Nanobody design against a putative pterin-4-alpha-carbinolamine dehydratase

A leucine on a helix, with an aspartate one turn before it and a glutamate one turn after, marks this site on the putative pterin-4-alpha-carbinolamine dehydratase from Sphaerotilus. The binder is a nanobody, numbered sequentially rather than by an antibody scheme. All structures and binding effects described here are computed predictions, not measurements.

Target sequence: MQHQDLLDPDALRLALAELPLWTLDTERGTLTRRLRFASFAEAFGFMAEIALHAERHDHHPEWFNVYNRVDVAWTSHDVQGVSARDVVMARLCDAAAARRLQTPAP

Starting nanobody: QVKLEESGGGLVQAGGSLRLSCAASGRSISDYVMGWFRQTPGKERELVAAISWSGSSTHYADSVKGRFTISRDNAKSTVYLQMNSLKPEDTAVYYCAALDVLGARLYWGPGTQVTVSS

Modelled complex:
């Protein structure tokens, strides 16, 4: 971010190119992903991991969970849009999801 | 501080090919998302292609999908754009860009001209 409150538009476009599973809503300024896990335990484990990251980064998601579904949204209210913080958290979500969606149960 | 420098631009006939290179100095590119943008005079820059810091994920603008290929060689701190089946509408200044997501800083090269003649 070049000393501005919002992510530079070109920087945002480049960052989002690495986040193909995420949807950007420019009007609401949100970055969202819908996940389905094999079980509630896997969904909860994902949420627990992300909650620890969120607390560590002092940046928390807006999310919804029912059984094996988790809808995750990131936004930065202080800049009324998507910031680098949201991108970092989205990347952490992708890593946590990949470990659980790609690893079969023992 | 990463410093980027493009090369490989020039004049080419429609249907031809060019390979752009972006050499980075000052820092390794292994921690950067790399991309190519292009700009026609009087228009905003558009993202052409992007590649993750590991190279495992790529993205292309619809207008170049299937014709352009982005790749990176982190050991040589270099990013490439292979441009095939070039069209006159691909004429633009092409810019290499590096994004350090942790610092939210975007770095640009000076650009290289690509001109595709009919």

The leucine is target L14, covered by binder V33, F37 and L99. Target D10 forms a salt bridge with framework R45, target E18 meets CDR2, and CDR3 reaches a second helix bearing V87, V88 and R91. Edits always name binder residues.

The first trial is W53M in CDR2, where the tryptophan lies against target E18 and R91 and makes a backbone hydrogen bond to E18. The modelled interaction gets stronger, and this becomes the current lead. Methionine keeps both interactions with E18, although the R91 contact goes and binder S52 loosens from E18. A slim, flexible side chain probably fits here more easily than an indole.

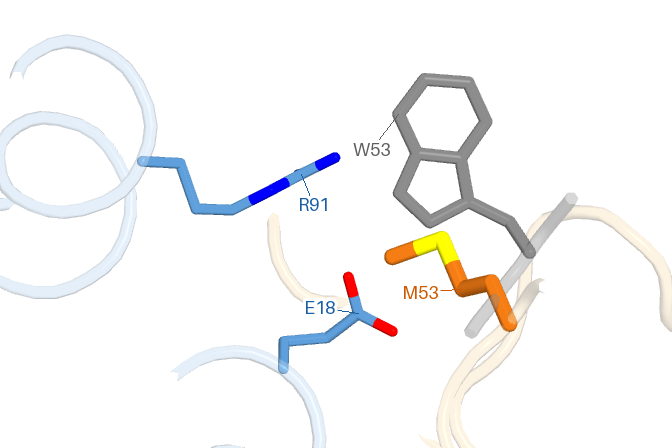
W53M beside target E18 and R91, with the old side chain gray, the new one orange and target residues blue. Dashes in these pictures mark polar contacts in a single prediction; the description keeps to bonds found in a majority of the models.

R105P changes a CDR3 arginine that has no consistent contact with the target. It is predicted to be severely damaging, and the variant cannot be placed with confidence. Lost contacts do not explain this, but proline may distort the loop beside binder L106.

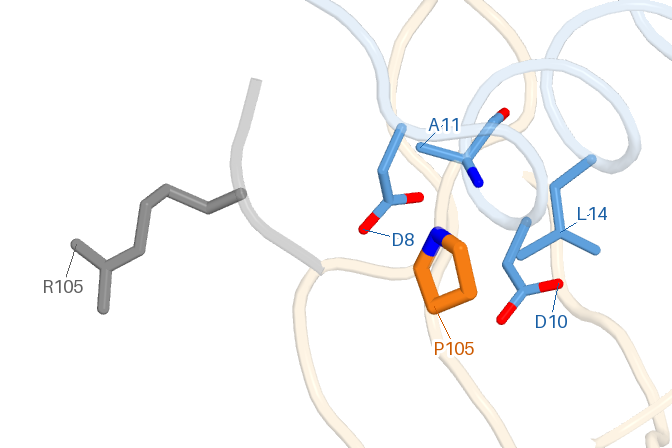
R105P laid onto the earlier pose, near target D8, D10, A11 and L14.

S52Y/L106Y replaces a CDR2 serine that grazes target A17 and E18 and a CDR3 leucine that rests on D10 and A11. The pair ranks far worse, with no reliable binding pose. Either ring could crowd the helix, and this trial alone cannot separate them.

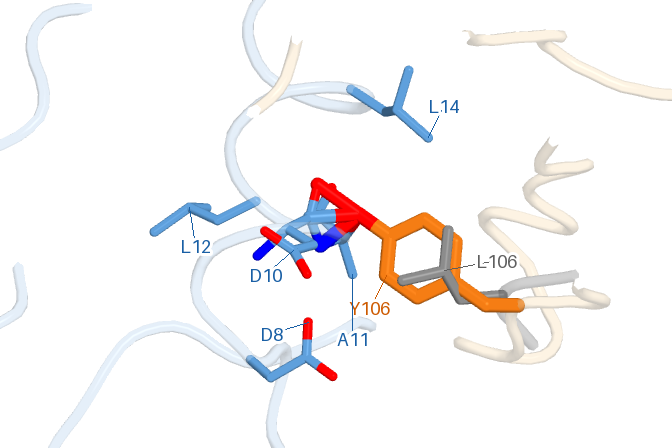
L106Y with target D10, A11 and L14.

In G35R/L99M, the CDR1 glycine only brushes target L14, while the CDR3 leucine covers A11, L14 and A15. The modelled interaction gets much weaker and no dependable pose emerges. Arginine may force bulk and charge into a nonpolar patch, though methionine could also fit less well than leucine.

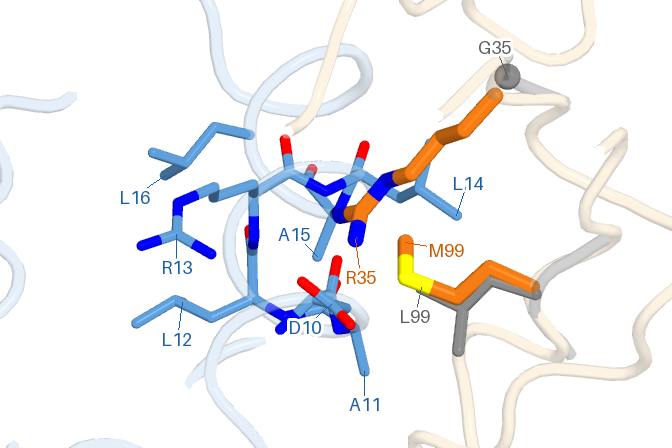
G35R/L99M laid onto the earlier pose, around target A11, L14 and A15.

Next comes S57R, at a CDR2 serine that hydrogen bonds to the backbone of target A17. This ranks worse. Binder S52 closes on E18, but the arginine merely skims E18 and P20 and forms no salt bridge. It seems to surrender the hydrogen bond for little in return.

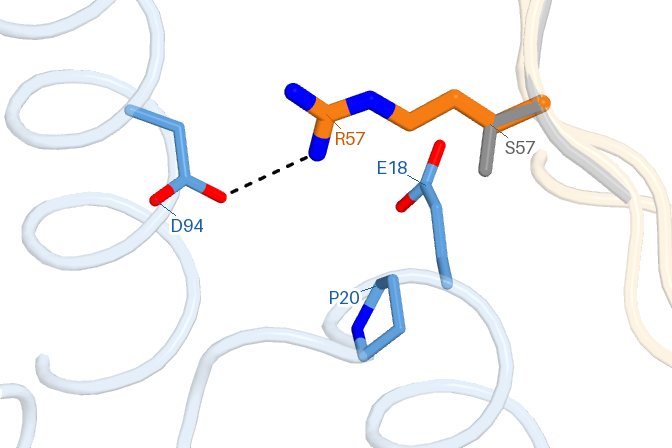
S57R with target E18, P20 and D94, the old binder laid onto the new pose.

S52N/A104V enlarges two lightly engaged residues, the serine near target A17 and E18 and a CDR3 alanine near D5, L7 and A84. The modelled interaction weakens. Asparagine presses against A17 and E18, and valine against L7 and A84, but binder S57 loses its hydrogen bond and V101 moves from target V87 to R91. The added bulk apparently displaces useful contacts nearby.

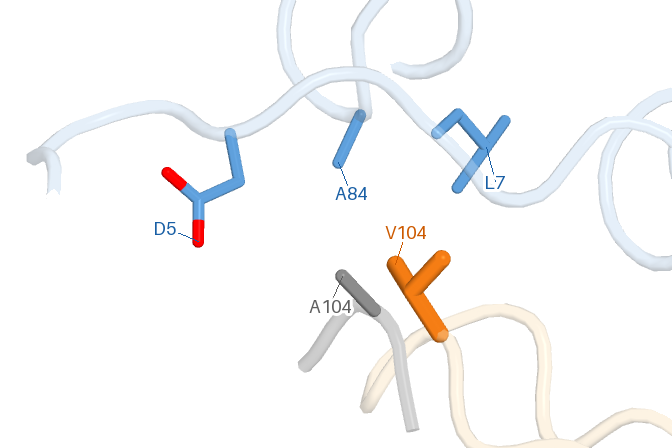
A104V with target D5, L7 and A84.

G35Y/I51V alters the glycine by target L14 and a CDR2 isoleucine at the fringe of A17. The prediction is heavily damaging, leaving the pose uncertain. A ring in the glycine's space is the likelier culprit, though neither edit is tested alone.

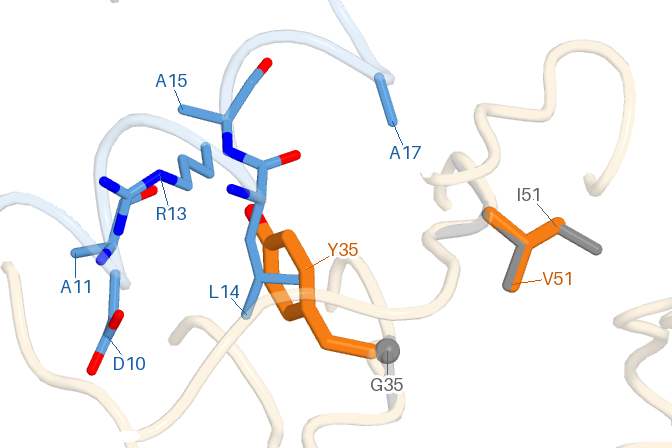
G35Y/I51V laid onto the earlier pose, near target L14 and A17.

S52Y is then tried by itself, again replacing the light contact with target A17 and E18. It ranks worse. Tyrosine reaches E18 and R91, and binder L47 and H59 gain contacts with L14 and A17. However, binder M53 lets go of E18 and S57 loses its hydrogen bond, suggesting that the ring pries CDR2 out of position. Since a pose survives here, L106Y probably deepened the earlier loss.

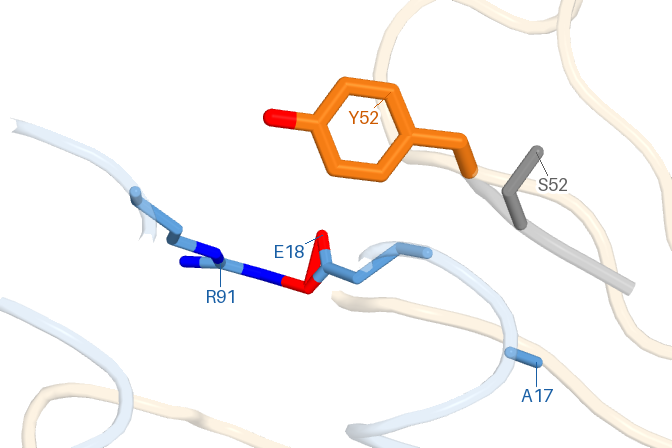
S52Y with target A17, E18 and R91.

V101I/L102Y edits CDR3, where the valine sits against target V87 and the leucine only just reaches V88 and R91. The pair is predicted to be advantageous and joins W53M in the current lead. Isoleucine spans V87 and E18, tyrosine lies on V88 and hydrogen bonds to R91, and binder S52 regains E18. Fuller coverage of the second helix is a plausible reason, with the credit undivided.

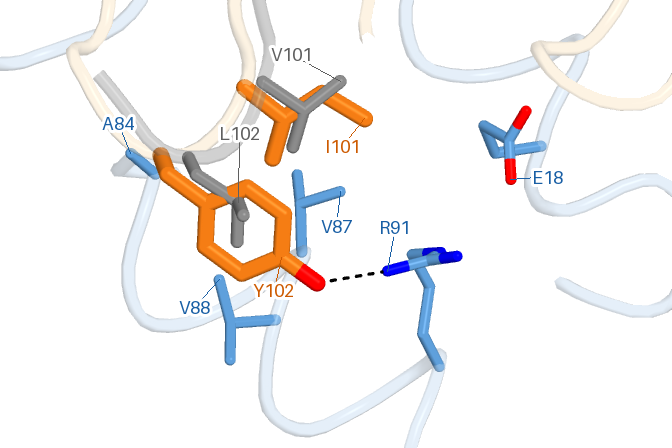
V101I/L102Y with target E18, V87, V88 and R91.

G35I/A50I puts branched side chains in place of the glycine near target L14 and a CDR2 alanine bordering L14 and A17. The result ranks far worse and yields no convincing pose. Charged, aromatic and aliphatic replacements for G35 have now all fared badly, which suggests a lack of room, although each came with a second edit.

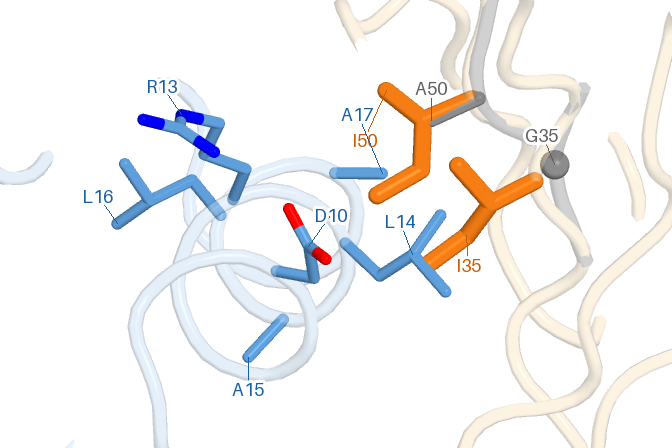
G35I/A50I laid onto the earlier pose, near target R13, L14 and A17.

Y102R exchanges the tyrosine that contacts target V88 and hydrogen bonds to R91. The edit is predicted to be tolerated, ranking about level, and the current lead keeps tyrosine. Arginine retains only a faint touch on V88. The tyrosine's contacts therefore look dispensable, hinting that V101I mattered in the earlier gain.

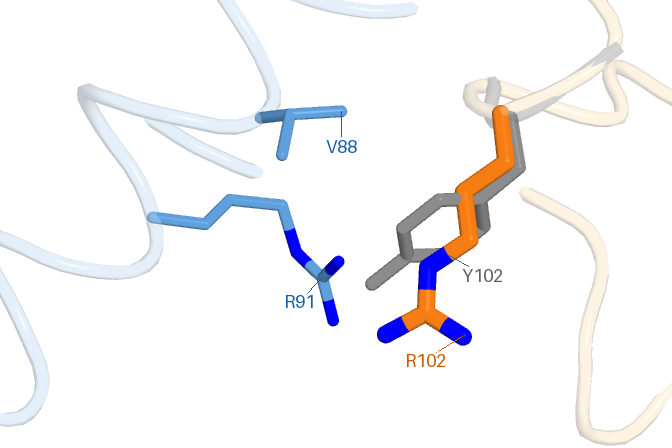
Y102R with target V88 and R91.

V33Y changes a CDR1 valine nestled against target L14 and E18. The modelled interaction becomes far weaker. Tyrosine adds A15, and binder I101 and A104 pick up L7 and D5, but F37 loses L14 and M53 loses its packing against E18. The ring likely acts as a wedge at the centre of the interface.

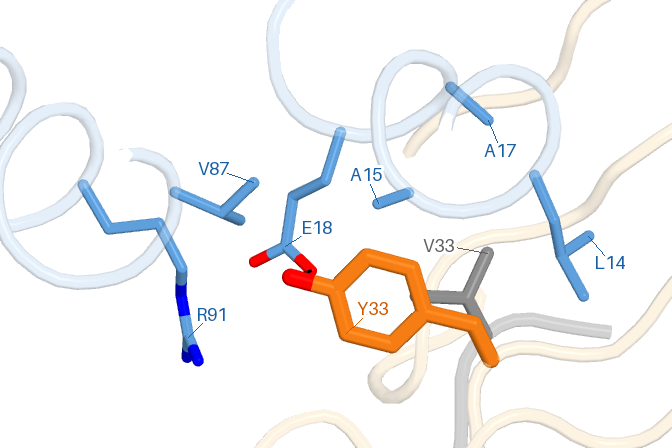
V33Y with target L14, A15 and E18.

S57F/G103S replaces the serine bonded to the backbone of target A17 and a CDR3 glycine without any lasting contact. This ranks better, and both edits enter the current lead. Phenylalanine gives up the hydrogen bond and settles on P20, a natural partner for an aromatic ring. The new serine hovers near Q4 and D5, while binder A104 now rests on D5 and L7. Ring packing, a steadier CDR3 or both could be responsible.

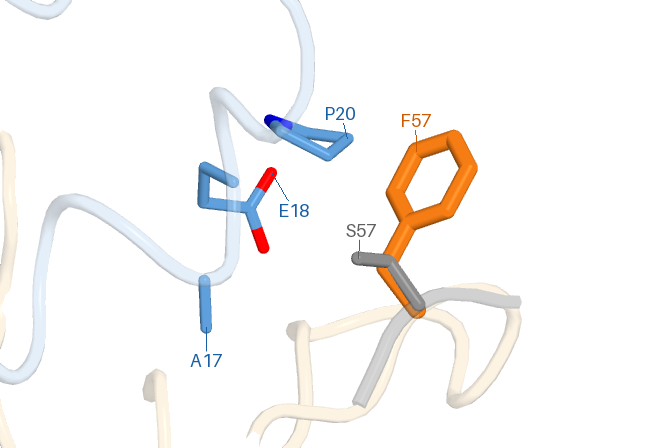
S57F with target A17, E18 and P20.

M53W restores tryptophan in place of the methionine that lies along target E18 and holds it through a backbone hydrogen bond. The reversal is predicted to be strongly damaging. Tryptophan keeps E18 and reaches R91, but binder I101, which contacts R91 in the current lead, loses it, and A104 leaves D5 and L7. The indole may compete with CDR3 for space, consistent with the first trial.

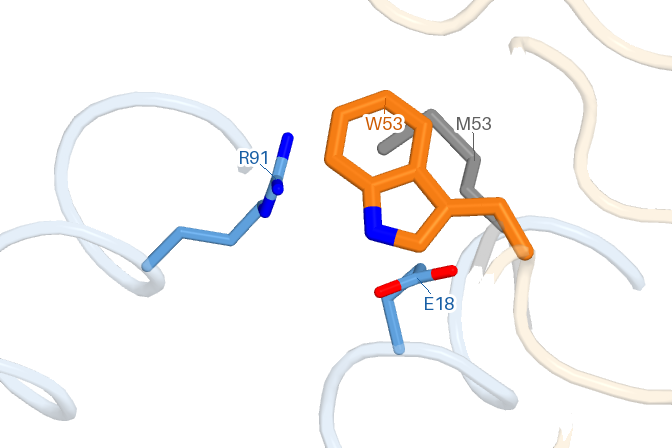
M53W with target E18 and R91.

F57R/R105V removes the ring on target P20 and the CDR3 arginine that has no regular partner. The modelled interaction weakens sharply. The new arginine still lies on P20, valine makes no stable contact, and binder S52 slips off E18. These small shifts hardly explain so large a loss. Arginine already ranked worse at 57, and R105 may support its own loop.

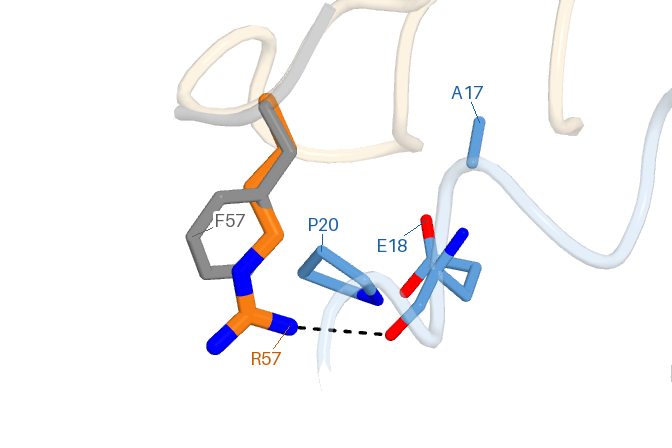
F57R with target A17, E18 and P20.

M53Y/I101D changes the methionine on target E18 and the isoleucine on V87 and R91. It ranks much worse. Tyrosine touches E18 and hydrogen bonds to R91, but the backbone bond to E18 disappears. Aspartate forms a salt bridge with R91 while sitting close to the like-charged E18. Binder Y102 loses V88 and R91, and A104 loses D5. Repulsion and lost nonpolar packing probably outweigh the new polar bonds.

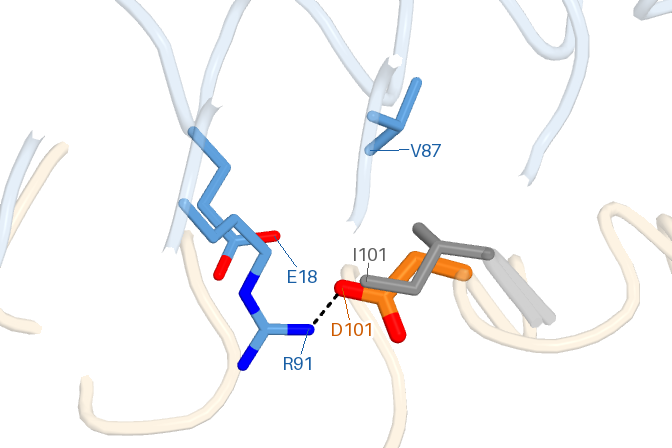
I101D with target E18, V87 and R91.

S52I replaces the serine, which now sits against target E18. The edit is predicted to be very damaging, and no trustworthy pose is found. Together with the asparagine and tyrosine variants, this suggests that the position has room only for a small side chain.

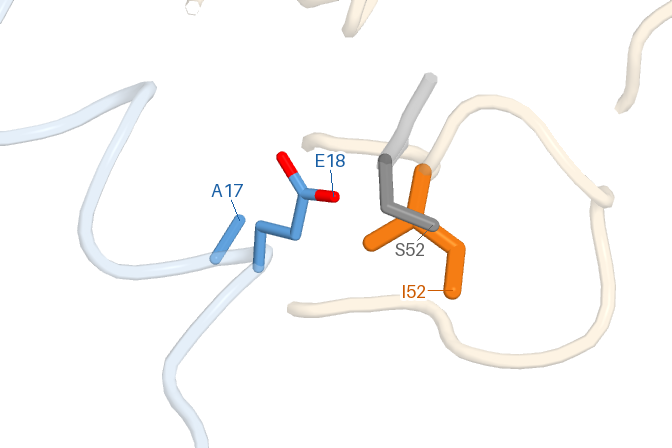
S52I with target A17 and E18.

A97E/Y102P edits a CDR3 alanine at the edge of target L14 and the tyrosine on V88 and R91. The modelled interaction gets weaker. Glutamate lands near target D10, whose salt bridge with binder R45 breaks, and proline only grazes A84. Binder I101 trades R91 for E18, and A104 loses L7. Since position 102 tolerated arginine, charge repulsion is a reasonable suspect, but proline may also bend the loop.

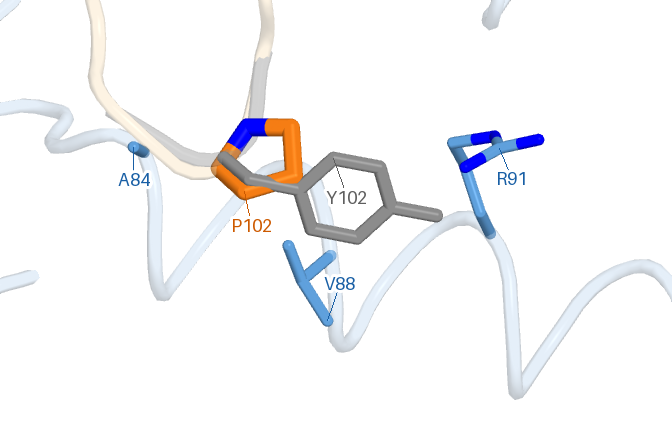
Y102P with target A84, V88 and R91.

The best design overall carries W53M/S57F/V101I/L102Y/G103S. It ranks far better than the start, and its interface is predicted with confidence.

Final nanobody: QVKLEESGGGLVQAGGSLRLSCAASGRSISDYVMGWFRQTPGKERELVAAISMSGSFTHYADSVKGRFTISRDNAKSTVYLQMNSLKPEDTAVYYCAALDIYSARLYWGPGTQVTVSS

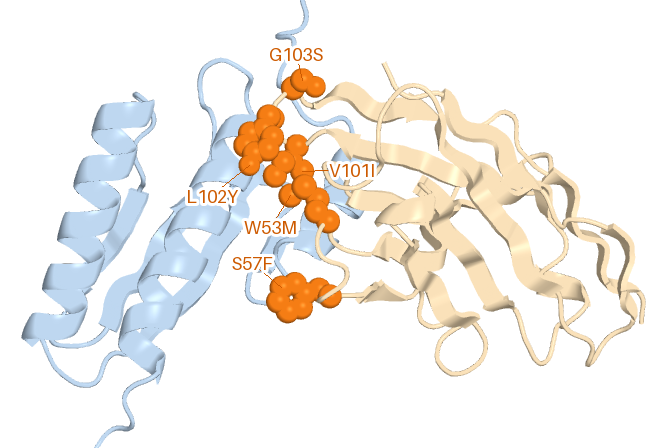
The final complex, with the target pale blue, the binder pale orange and side chains that differ from the start as orange spheres.

The predictions favor a close, largely nonpolar fit along the target helix from D10 to E18. Binder V33, F37 and L99 cover L14, L47 meets R13, and L106, W108 and the R45 salt bridge surround D10. Target E18 is best served by a small serine at 52 and a flexible methionine at 53 that keeps the backbone hydrogen bond. At the edges, the favored design has an aromatic ring at 57 for P20, a branched hydrophobe at 101 for V87 and R91, and S103 and A104 beside the target's N-terminal loop. Position 102 accepts tyrosine or arginine.

The predictions disfavor rings at 33 and 53, larger residues at 52 and arginine at 57, and they argue for keeping R105. Paired edits also warn, less decisively, against bulk at 35, 50 and 106 and against acidic side chains near target D10 or E18. Extra contacts tend not to pay when they displace the ones around L14 and E18.